A phenylalanine on one of the target's helices faced both charged and aromatic side chains of our starting design, a 92-residue minibinder. That target was aralkylamine N-acetyltransferase from aphids (Aphididae), or possibly one domain of it. Every structure and every effect on binding here was computed rather than measured.

The target sequence was: MTFMAVSQTGDIMGVILNNIMHRDDEEEDEEDDETCNDNLKFKDIVVLLDKIKREANVFAQYKNVNRILEIKIVTVNEAYRGQGVCKALIDKTKEYALEMGCQMIYVECTSHYSAKAVERLGFQCIYSLAYNDYVNEHGEMVFKTQSPHRGAKVFVLPL

The binder began as: NLDIDDEEIVYNKGGGYYYIIKVTTKPNYFLALKALVKAAKKKSIFFLFDDFGYEDQLEFIKYVFKKVYKHYGNFDFTDEELDEEFEKALKQ

In silico complex, binder last:
């Protein structure tokens, strides 16, 4: 389910894309998205996200949880920042999650900025993978970074 | 023109307001896509790696959009239709 924040003049101020995960969905790992060219890092990003979702293993950590709302993407137009749009979109998402019988909100953050933003909203980190530790079969970093504190994190918000 | 079936009004301290709307129509779905493409050009998307090129971010948006809306959306559209709308969004 997608929500949009819209100004009085009809401008799109922000968007949130959500998905619902079910405990029995772990067999949905269909890798049918081999459509882009080999020079792009996007395939490595997809592999990373699949890895952190598997390793976080949220349903194993929360055995009483059967339905989770996943935030896939959230954005706010920078012209409209400072008006609480991100929080409003997440608050609407919480309301929808409760209506759908979800027991938790789940989000994967690949940047320091997004991790800090969701922590500020009360989300809890349940998994972390430093990019310095994410290496290919030759021992080389997949995402080359100068900063050892950068990584991918999984956050949850119990409802 | 937006099709608004389910909306919530959010009030700012200065007396201004904006709407939070549920995306339930195909035209509004493609407006959401356009907004995400614009956000990728400005590196405004929370879940993307900072040193990604904008082409990688665009491919990821398309990938996520397909996965989310093909599996859980009620919208009937083809891959070709999505590709056309994506290309329209790129030209802006």
């Amino acid at each position: 389910m997608t929500f949009m924040a819209v100004s009085q003049t009809g401008d799109i101020m922000g968007v949130i894309l959500n998905n619902i995960m079910h405990r029995d969905d772990e067999e949905e790992d269909e890798e049918d998205d081999e459509t882009c060219n080999d020079n792009l890092k996007f395939k490595d990003i997809v592999v990373l996200l699949d890895k952190i979702k598997r390793e976080a293993n949220v349903f194993a950590q929360y055995k009483n949880v059967n339905r989770i709302l996943e935030i896939k993407i959230v954005t706010v137009n920078e012209a409209y920042r400072g008006q609480g749009v991100c929080k409003a979109l997440i608050d609407k998402t919480k309301e929808y999650a409760l209506e759908m019988g979800c027991q938790m909100i789940y989000v994967e953050c690949t940047s320091h900025y997004s991790a800090k933003a969701v922590e500020r909203l009360g989300f809890q980190c349940i998994y972390s993978l430093a990019y310095n530790d994410y290496v290919n079969e030759h021992g080389e970093m997949v995402f080359k970074t100068q900063s050892p504190h950068r990584g991918a994190k999984v956050f949850v918000l119990p409802l | 023109n937006l099709d608004i079936d389910d909306e919530e009004i959010v009030y700012n301290k200065g007396g201004g307001y904006y709407y939070i709307i549920k995306v339930t129509t195909k035209p509004n779905y493609f407006l959401a896509l356009k907004a995400l493409v614009k956000a990728a050009k400005k590196k405004s998307i929370f879940f993307l790696f900072d040193d990604f090129g904008y082409e990688d971010q665009l491919e990821f948006i398309k990938y996520v959009f397909k996965k989310v809306y093909k599996h859980y959306g009620n919208f009937d559209f083809t891959d070709e239709e999505l590709d056309e709308e994506f290309e329209k969004a790129l030209k802006q």

The phenylalanine was the target's F42. A script chose mutations in the binder, and each mutant was compared with the best design so far, the current lead.

When K22P and S44D were introduced into the starting design, predicted binding was essentially unchanged. On the binder's second strand, proline kept the lysine's contact with the target's F3 but lost M1. The loop aspartate retained a backbone hydrogen bond to the target's T75 and added a salt bridge with R81, to no net benefit.

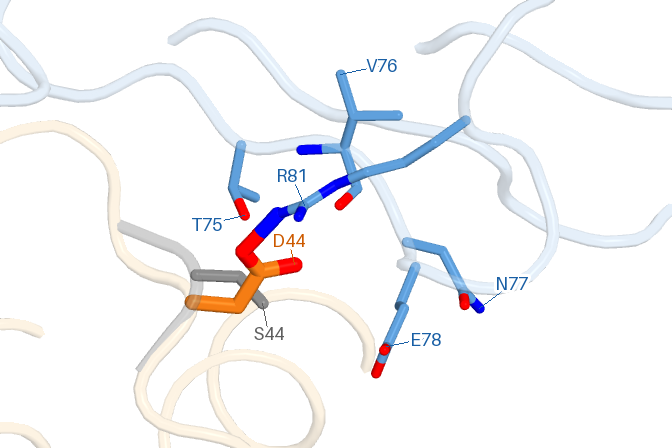
S44D is shown near the target's T75, E78 and R81, with the old side chain gray, the new one orange and target residues blue. Here and below, any dashes link polar atoms that lie close in one sampled model; the discussion ignores those that don't recur across predictions.

When L2P and L36K were modeled, the complex was destabilized. Proline lost the leucine's contact with the target's V6. On the binder's first helix, lysine gave up the target's V15 and L17 and lay against I73 and T75. A charge probably suited that greasy surface poorly, though either mutation could have been responsible.

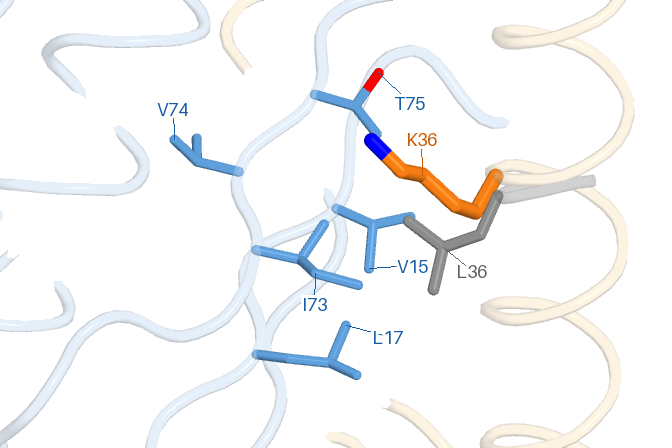
L36K is shown with the target's V15, L17, I73 and T75.

Y18F with Y63K was worth a look, because it impaired predicted binding. Phenylalanine preserved the second strand's packing but, lacking a hydroxyl, lost the hydrogen bonds to the target's backbone at Q83 and G84. On the second helix, lysine traded the target's V46 for a salt bridge with E30. Either loss may have mattered.

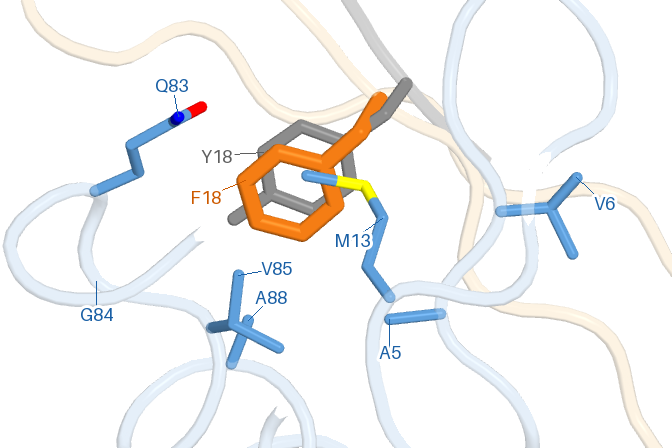
Y18F is shown with the target's A5, M13, Q83, G84, V85 and A88.

F60Y and F65L made the binder no different in predicted affinity. Within the second helix, tyrosine exchanged the target's F42 for I45 and kept L49, while leucine still reached L17. Position 65 apparently needed no ring.

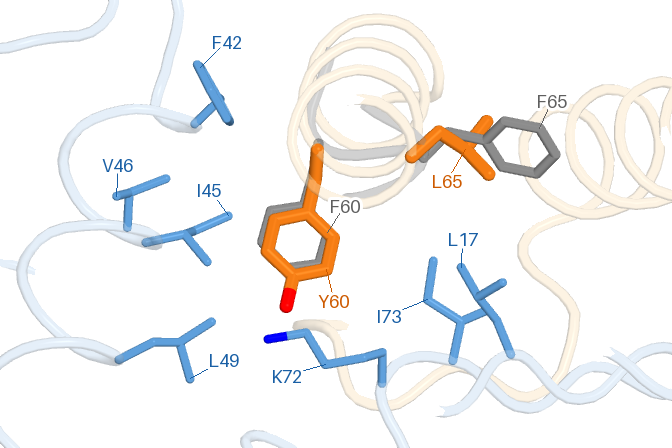
F60Y and F65L are shown with the target's L17, F42, I45 and L49.

With K22W and F49H in the current lead, computed binding stayed about level. Tryptophan extended the lysine's contacts to the target's Y96. The loop histidine lost the target's F143 but kept Y131 and the backbone hydrogen bond to T110.

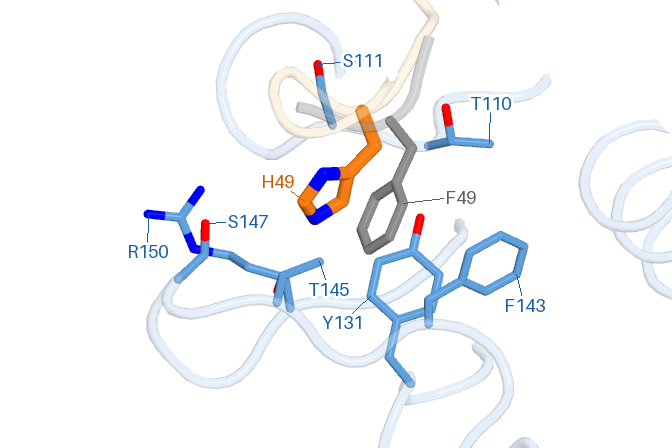
F49H is shown with the target's T110, Y131 and F143.

Modeling F46H and Y72K left the complex largely unaffected. The binder's loop phenylalanine had nestled among the target's V74, C86, Y113, S114 and A117, whereas histidine touched only S114. Lysine lost the tyrosine's contact with the target's N19. The contacts did not explain why this cost so little.

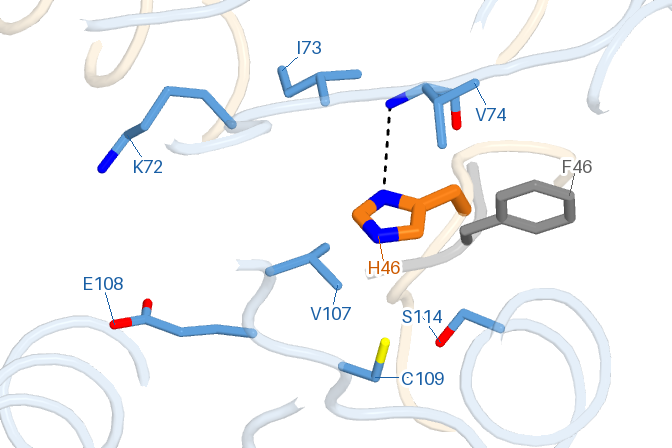
F46H is shown with the target's I73, V74, V107 and S114.

I45D with F49Y deserved a look, as it hardly moved predicted binding. The binder's isoleucine had only grazed the target, and aspartate paired with the target's R81 but also approached the like-charged E78, perhaps cancelling the gain. Tyrosine left the target's Y131 and F143 for L49 and T110, losing the backbone hydrogen bond.

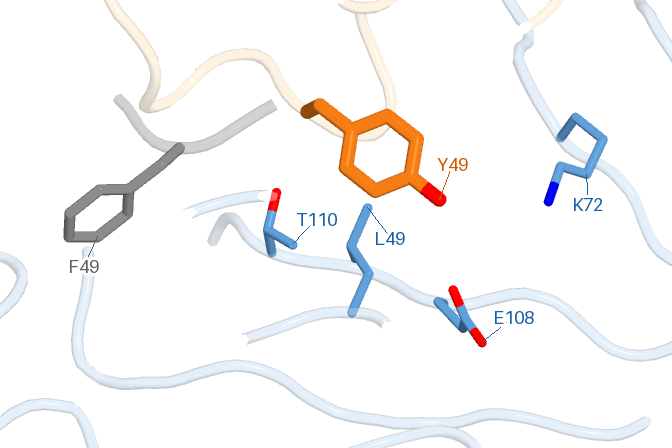
F49Y is shown near the target's L49 and T110, with the old binder laid onto the new pose.

The binder carrying K42R and L48Q was expected to bind no differently. Lysine had merely brushed the target's E78, and arginine found no stable partner. The loop glutamine added hydrogen bonds to the target's backbone at K72 and E108. Meanwhile the binder's D56 lost its contacts with the target's L40, K41 and F42, as it had in several earlier mutants with differing outcomes.

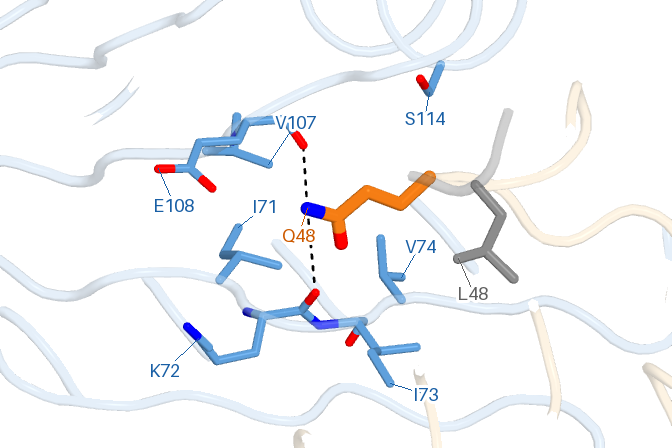
L48Q is shown near the target's K72 and E108, with the old binder laid onto the new pose.

When A35M and F46V were introduced, predicted binding remained much the same. On the first helix, methionine reached beyond the target's I12 to G14, V15 and N77. Valine kept only the target's Y113 from the phenylalanine's pocket, again suggesting that this ring was replaceable.

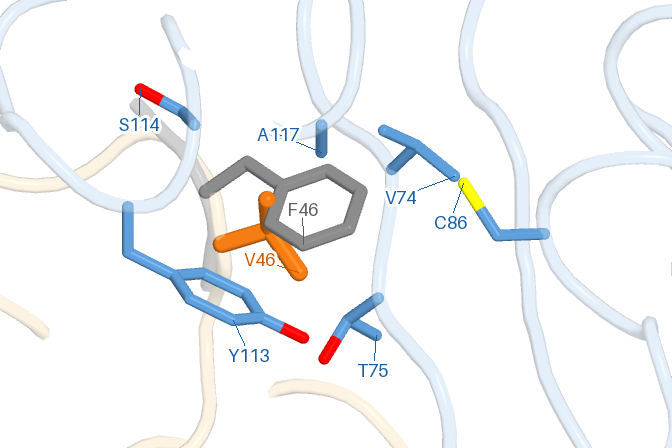
F46V is shown with the target's V74, C86, Y113, S114 and A117.

When I20P and S44D were modeled, the complex was severely destabilized. The binder's isoleucine had sat against the target's A5, A88, L89 and K92. Proline touched only Q8, the pose shifted, and the binder's N12 and Y17 lost their contacts. Aspartate again paired with the target's R81, but neared E78 and lost T75. Since S44D had been tolerated earlier, I20P was the likelier cause: proline lacks an amide hydrogen and fits badly in mid-strand.

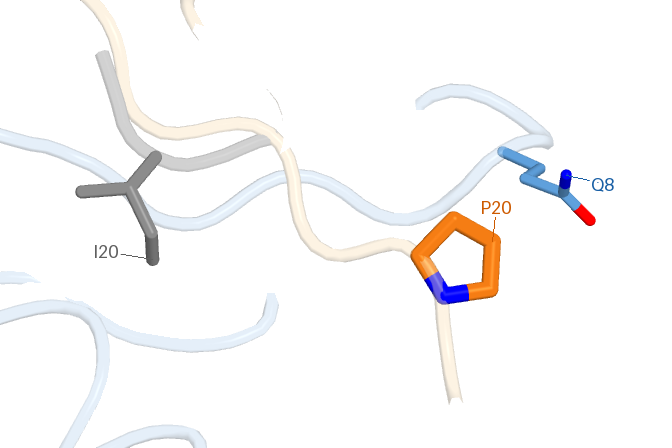
I20P is shown near the target's Q8, with the old binder laid onto the new pose.

I21V with D51A merited a look, because it improved predicted binding. Valine stopped packing against the target's M4 but preserved the backbone pairing with it and the contact with V6. The loop aspartate had had no steady partner, whereas alanine settled against the target's T110, S111 and H149. Removing an unpaired charge may have let the loop approach, though neither mutation was tested alone. Both were carried forward in the new lead.

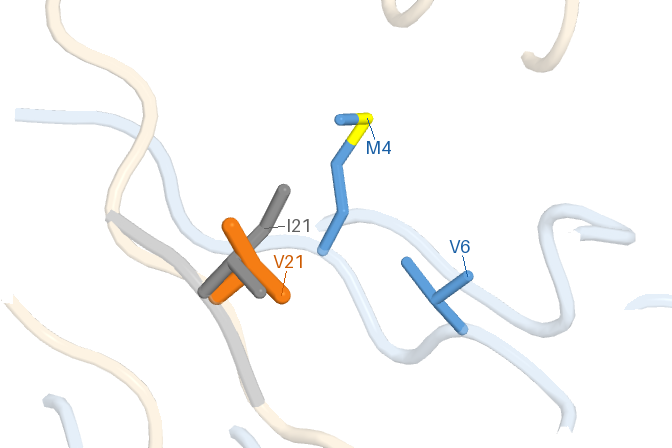
I21V is shown with the target's M4 and V6.

D56L and Y72N made that lead bind no differently in the predictions. On the second helix, leucine gave up a salt bridge with the target's K41 and added packing against F42, plausibly an even trade. Asparagine, like the tyrosine before it, scarcely met the target.

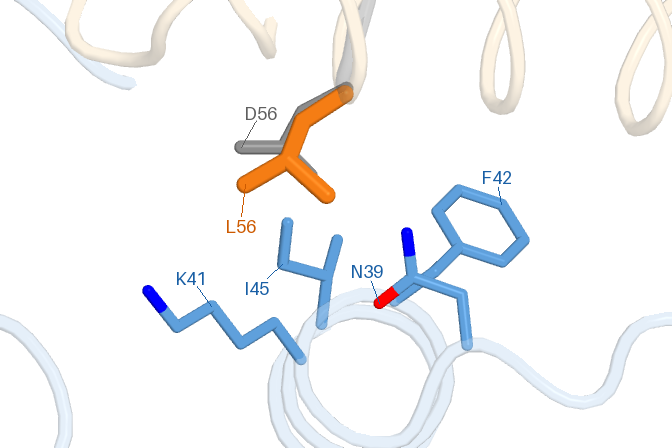
D56L is shown with the target's K41, F42 and I45.

Introducing K42Y and E59M left computed binding essentially where it was. Tyrosine only skimmed the target's E78, as lysine had. On the second helix, methionine rested against the target's F42 like the glutamate, and reached nothing new.

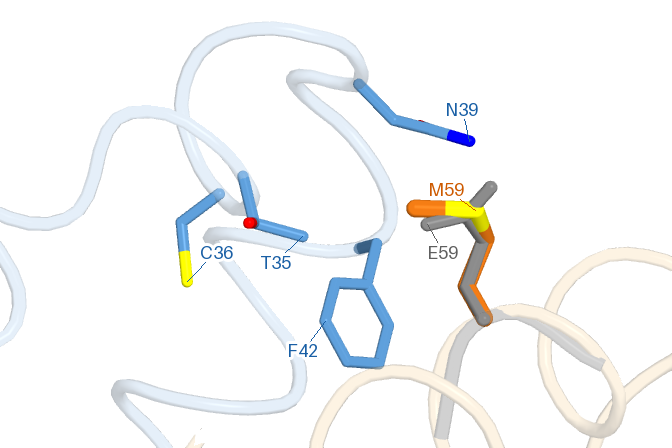
E59M is shown with the target's T35, C36, N39 and F42.

When E59L and F65M were modeled, the complex was stabilized. Leucine kept the target's F42 and added T35 and N39, while methionine maintained the phenylalanine's contact with L17. Elsewhere, the binder's N28 gained the target's M4. Because methionine at 59 had brought no gain, leucine's branched shape may have mattered more than removing the charge, although F65M could have contributed. Both mutations joined the current lead.

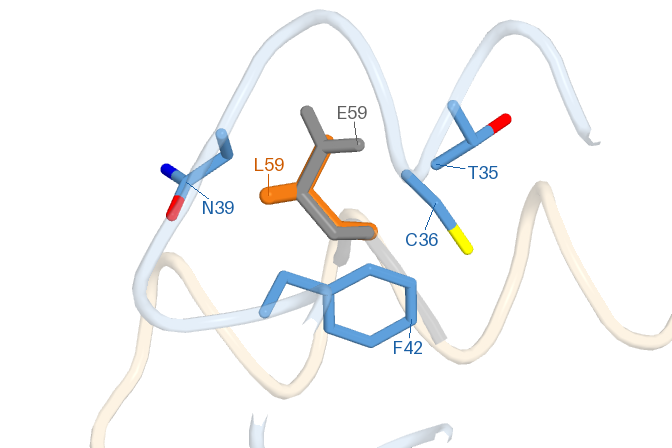
E59L is shown with the target's T35, C36, N39 and F42.

L2V with E85T was worth examining, because it weakened predicted binding. Valine still touched the target's V6, and position 85, on the binder's third helix, had no steady contact before or after. Farther away, the binder's F47 lost the target's V74 and C86 as its loop rearranged. The local contacts offered no explanation.

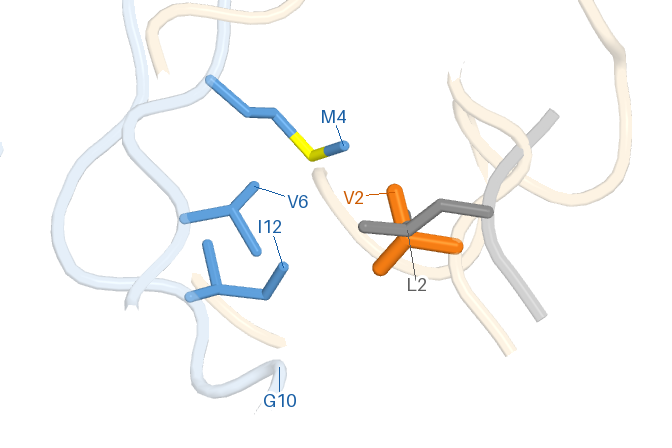
L2V is shown with the target's M4, V6 and I12.

K22P and V64Q gave a binder with about the same expected affinity. Proline once more kept the target's F3 and lost M1. On the second helix, glutamine retained the target's K72 and I73 but released L17, which the binder's Y29 picked up, perhaps in compensation.

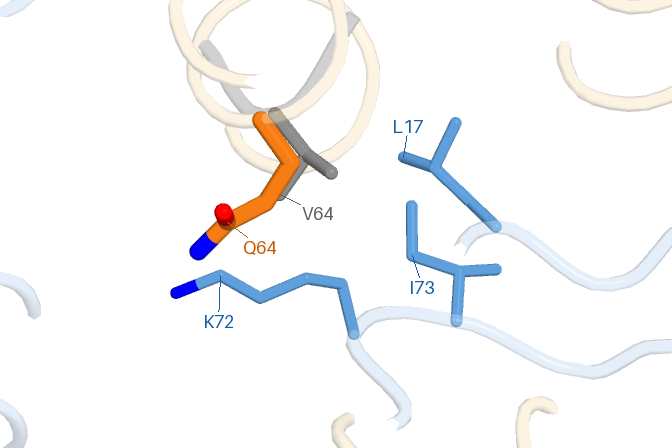
V64Q is shown with the target's L17, K72 and I73.

When F49M and Y63L were introduced, predicted binding barely changed. The binder's F49 by then lay against the target's I45, and methionine did likewise. Leucine kept the target's D33 but lost F42, V46 and the tyrosine's hydrogen bond to E30, with surprisingly little consequence.

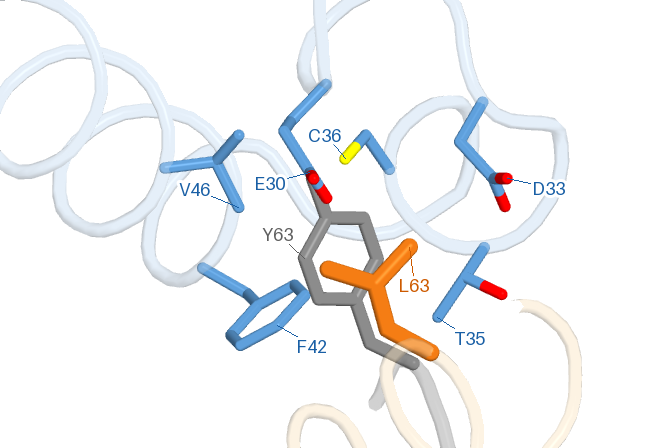
Y63L is shown with the target's E30, D33, F42 and V46.

The best design therefore carried I21V, D51A, E59L and F65M. It had a confidently modeled interface and was predicted to bind better than the start.

Its sequence was: NLDIDDEEIVYNKGGGYYYIVKVTTKPNYFLALKALVKAAKKKSIFFLFDAFGYEDQLLFIKYVMKKVYKHYGNFDFTDEELDEEFEKALKQ

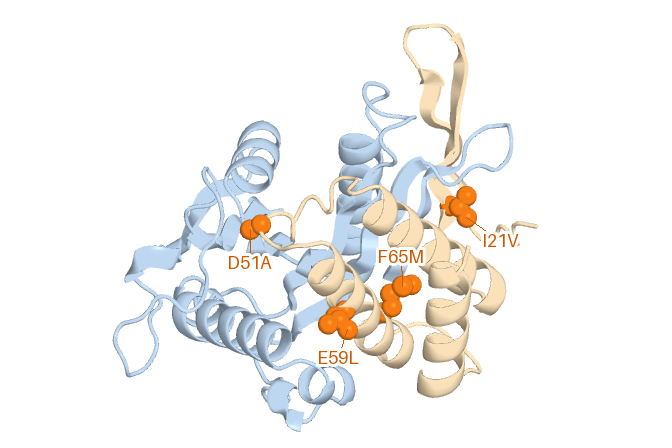
The final complex is shown with the target pale blue, the binder pale orange and the side chains that differ from the start as orange spheres.

So what did this target want? The predictions favored a binder strand paired with the target's T2, M4 and V6, with a hydrophobic side chain at binder position 20 against the target's A88 and L89, and probably a tyrosine at 18 to reach the backbone of Q83 and G84. The binder's loop at 45 to 52 held the target's V74, T75 and T110 through backbone hydrogen bonds and nonpolar packing. It tolerated varied side chains at 46 and 49, and did better in a design with alanine at 51 and valine at 21. On the second helix, the favored pair was leucine at 59, beside the target's F42, and methionine at 65, against L17.

The predictions argued most strongly against proline at binder position 20, though it was tolerated at 22. More tentatively, they argued against lysine at 36 or 63, losing the hydroxyl at 18, and replacing the leucine at 2. New salt bridges to the target's R81 or E30 came with no predicted gain, while both improved mutants had exchanged an acidic side chain for a nonpolar one that made new contacts.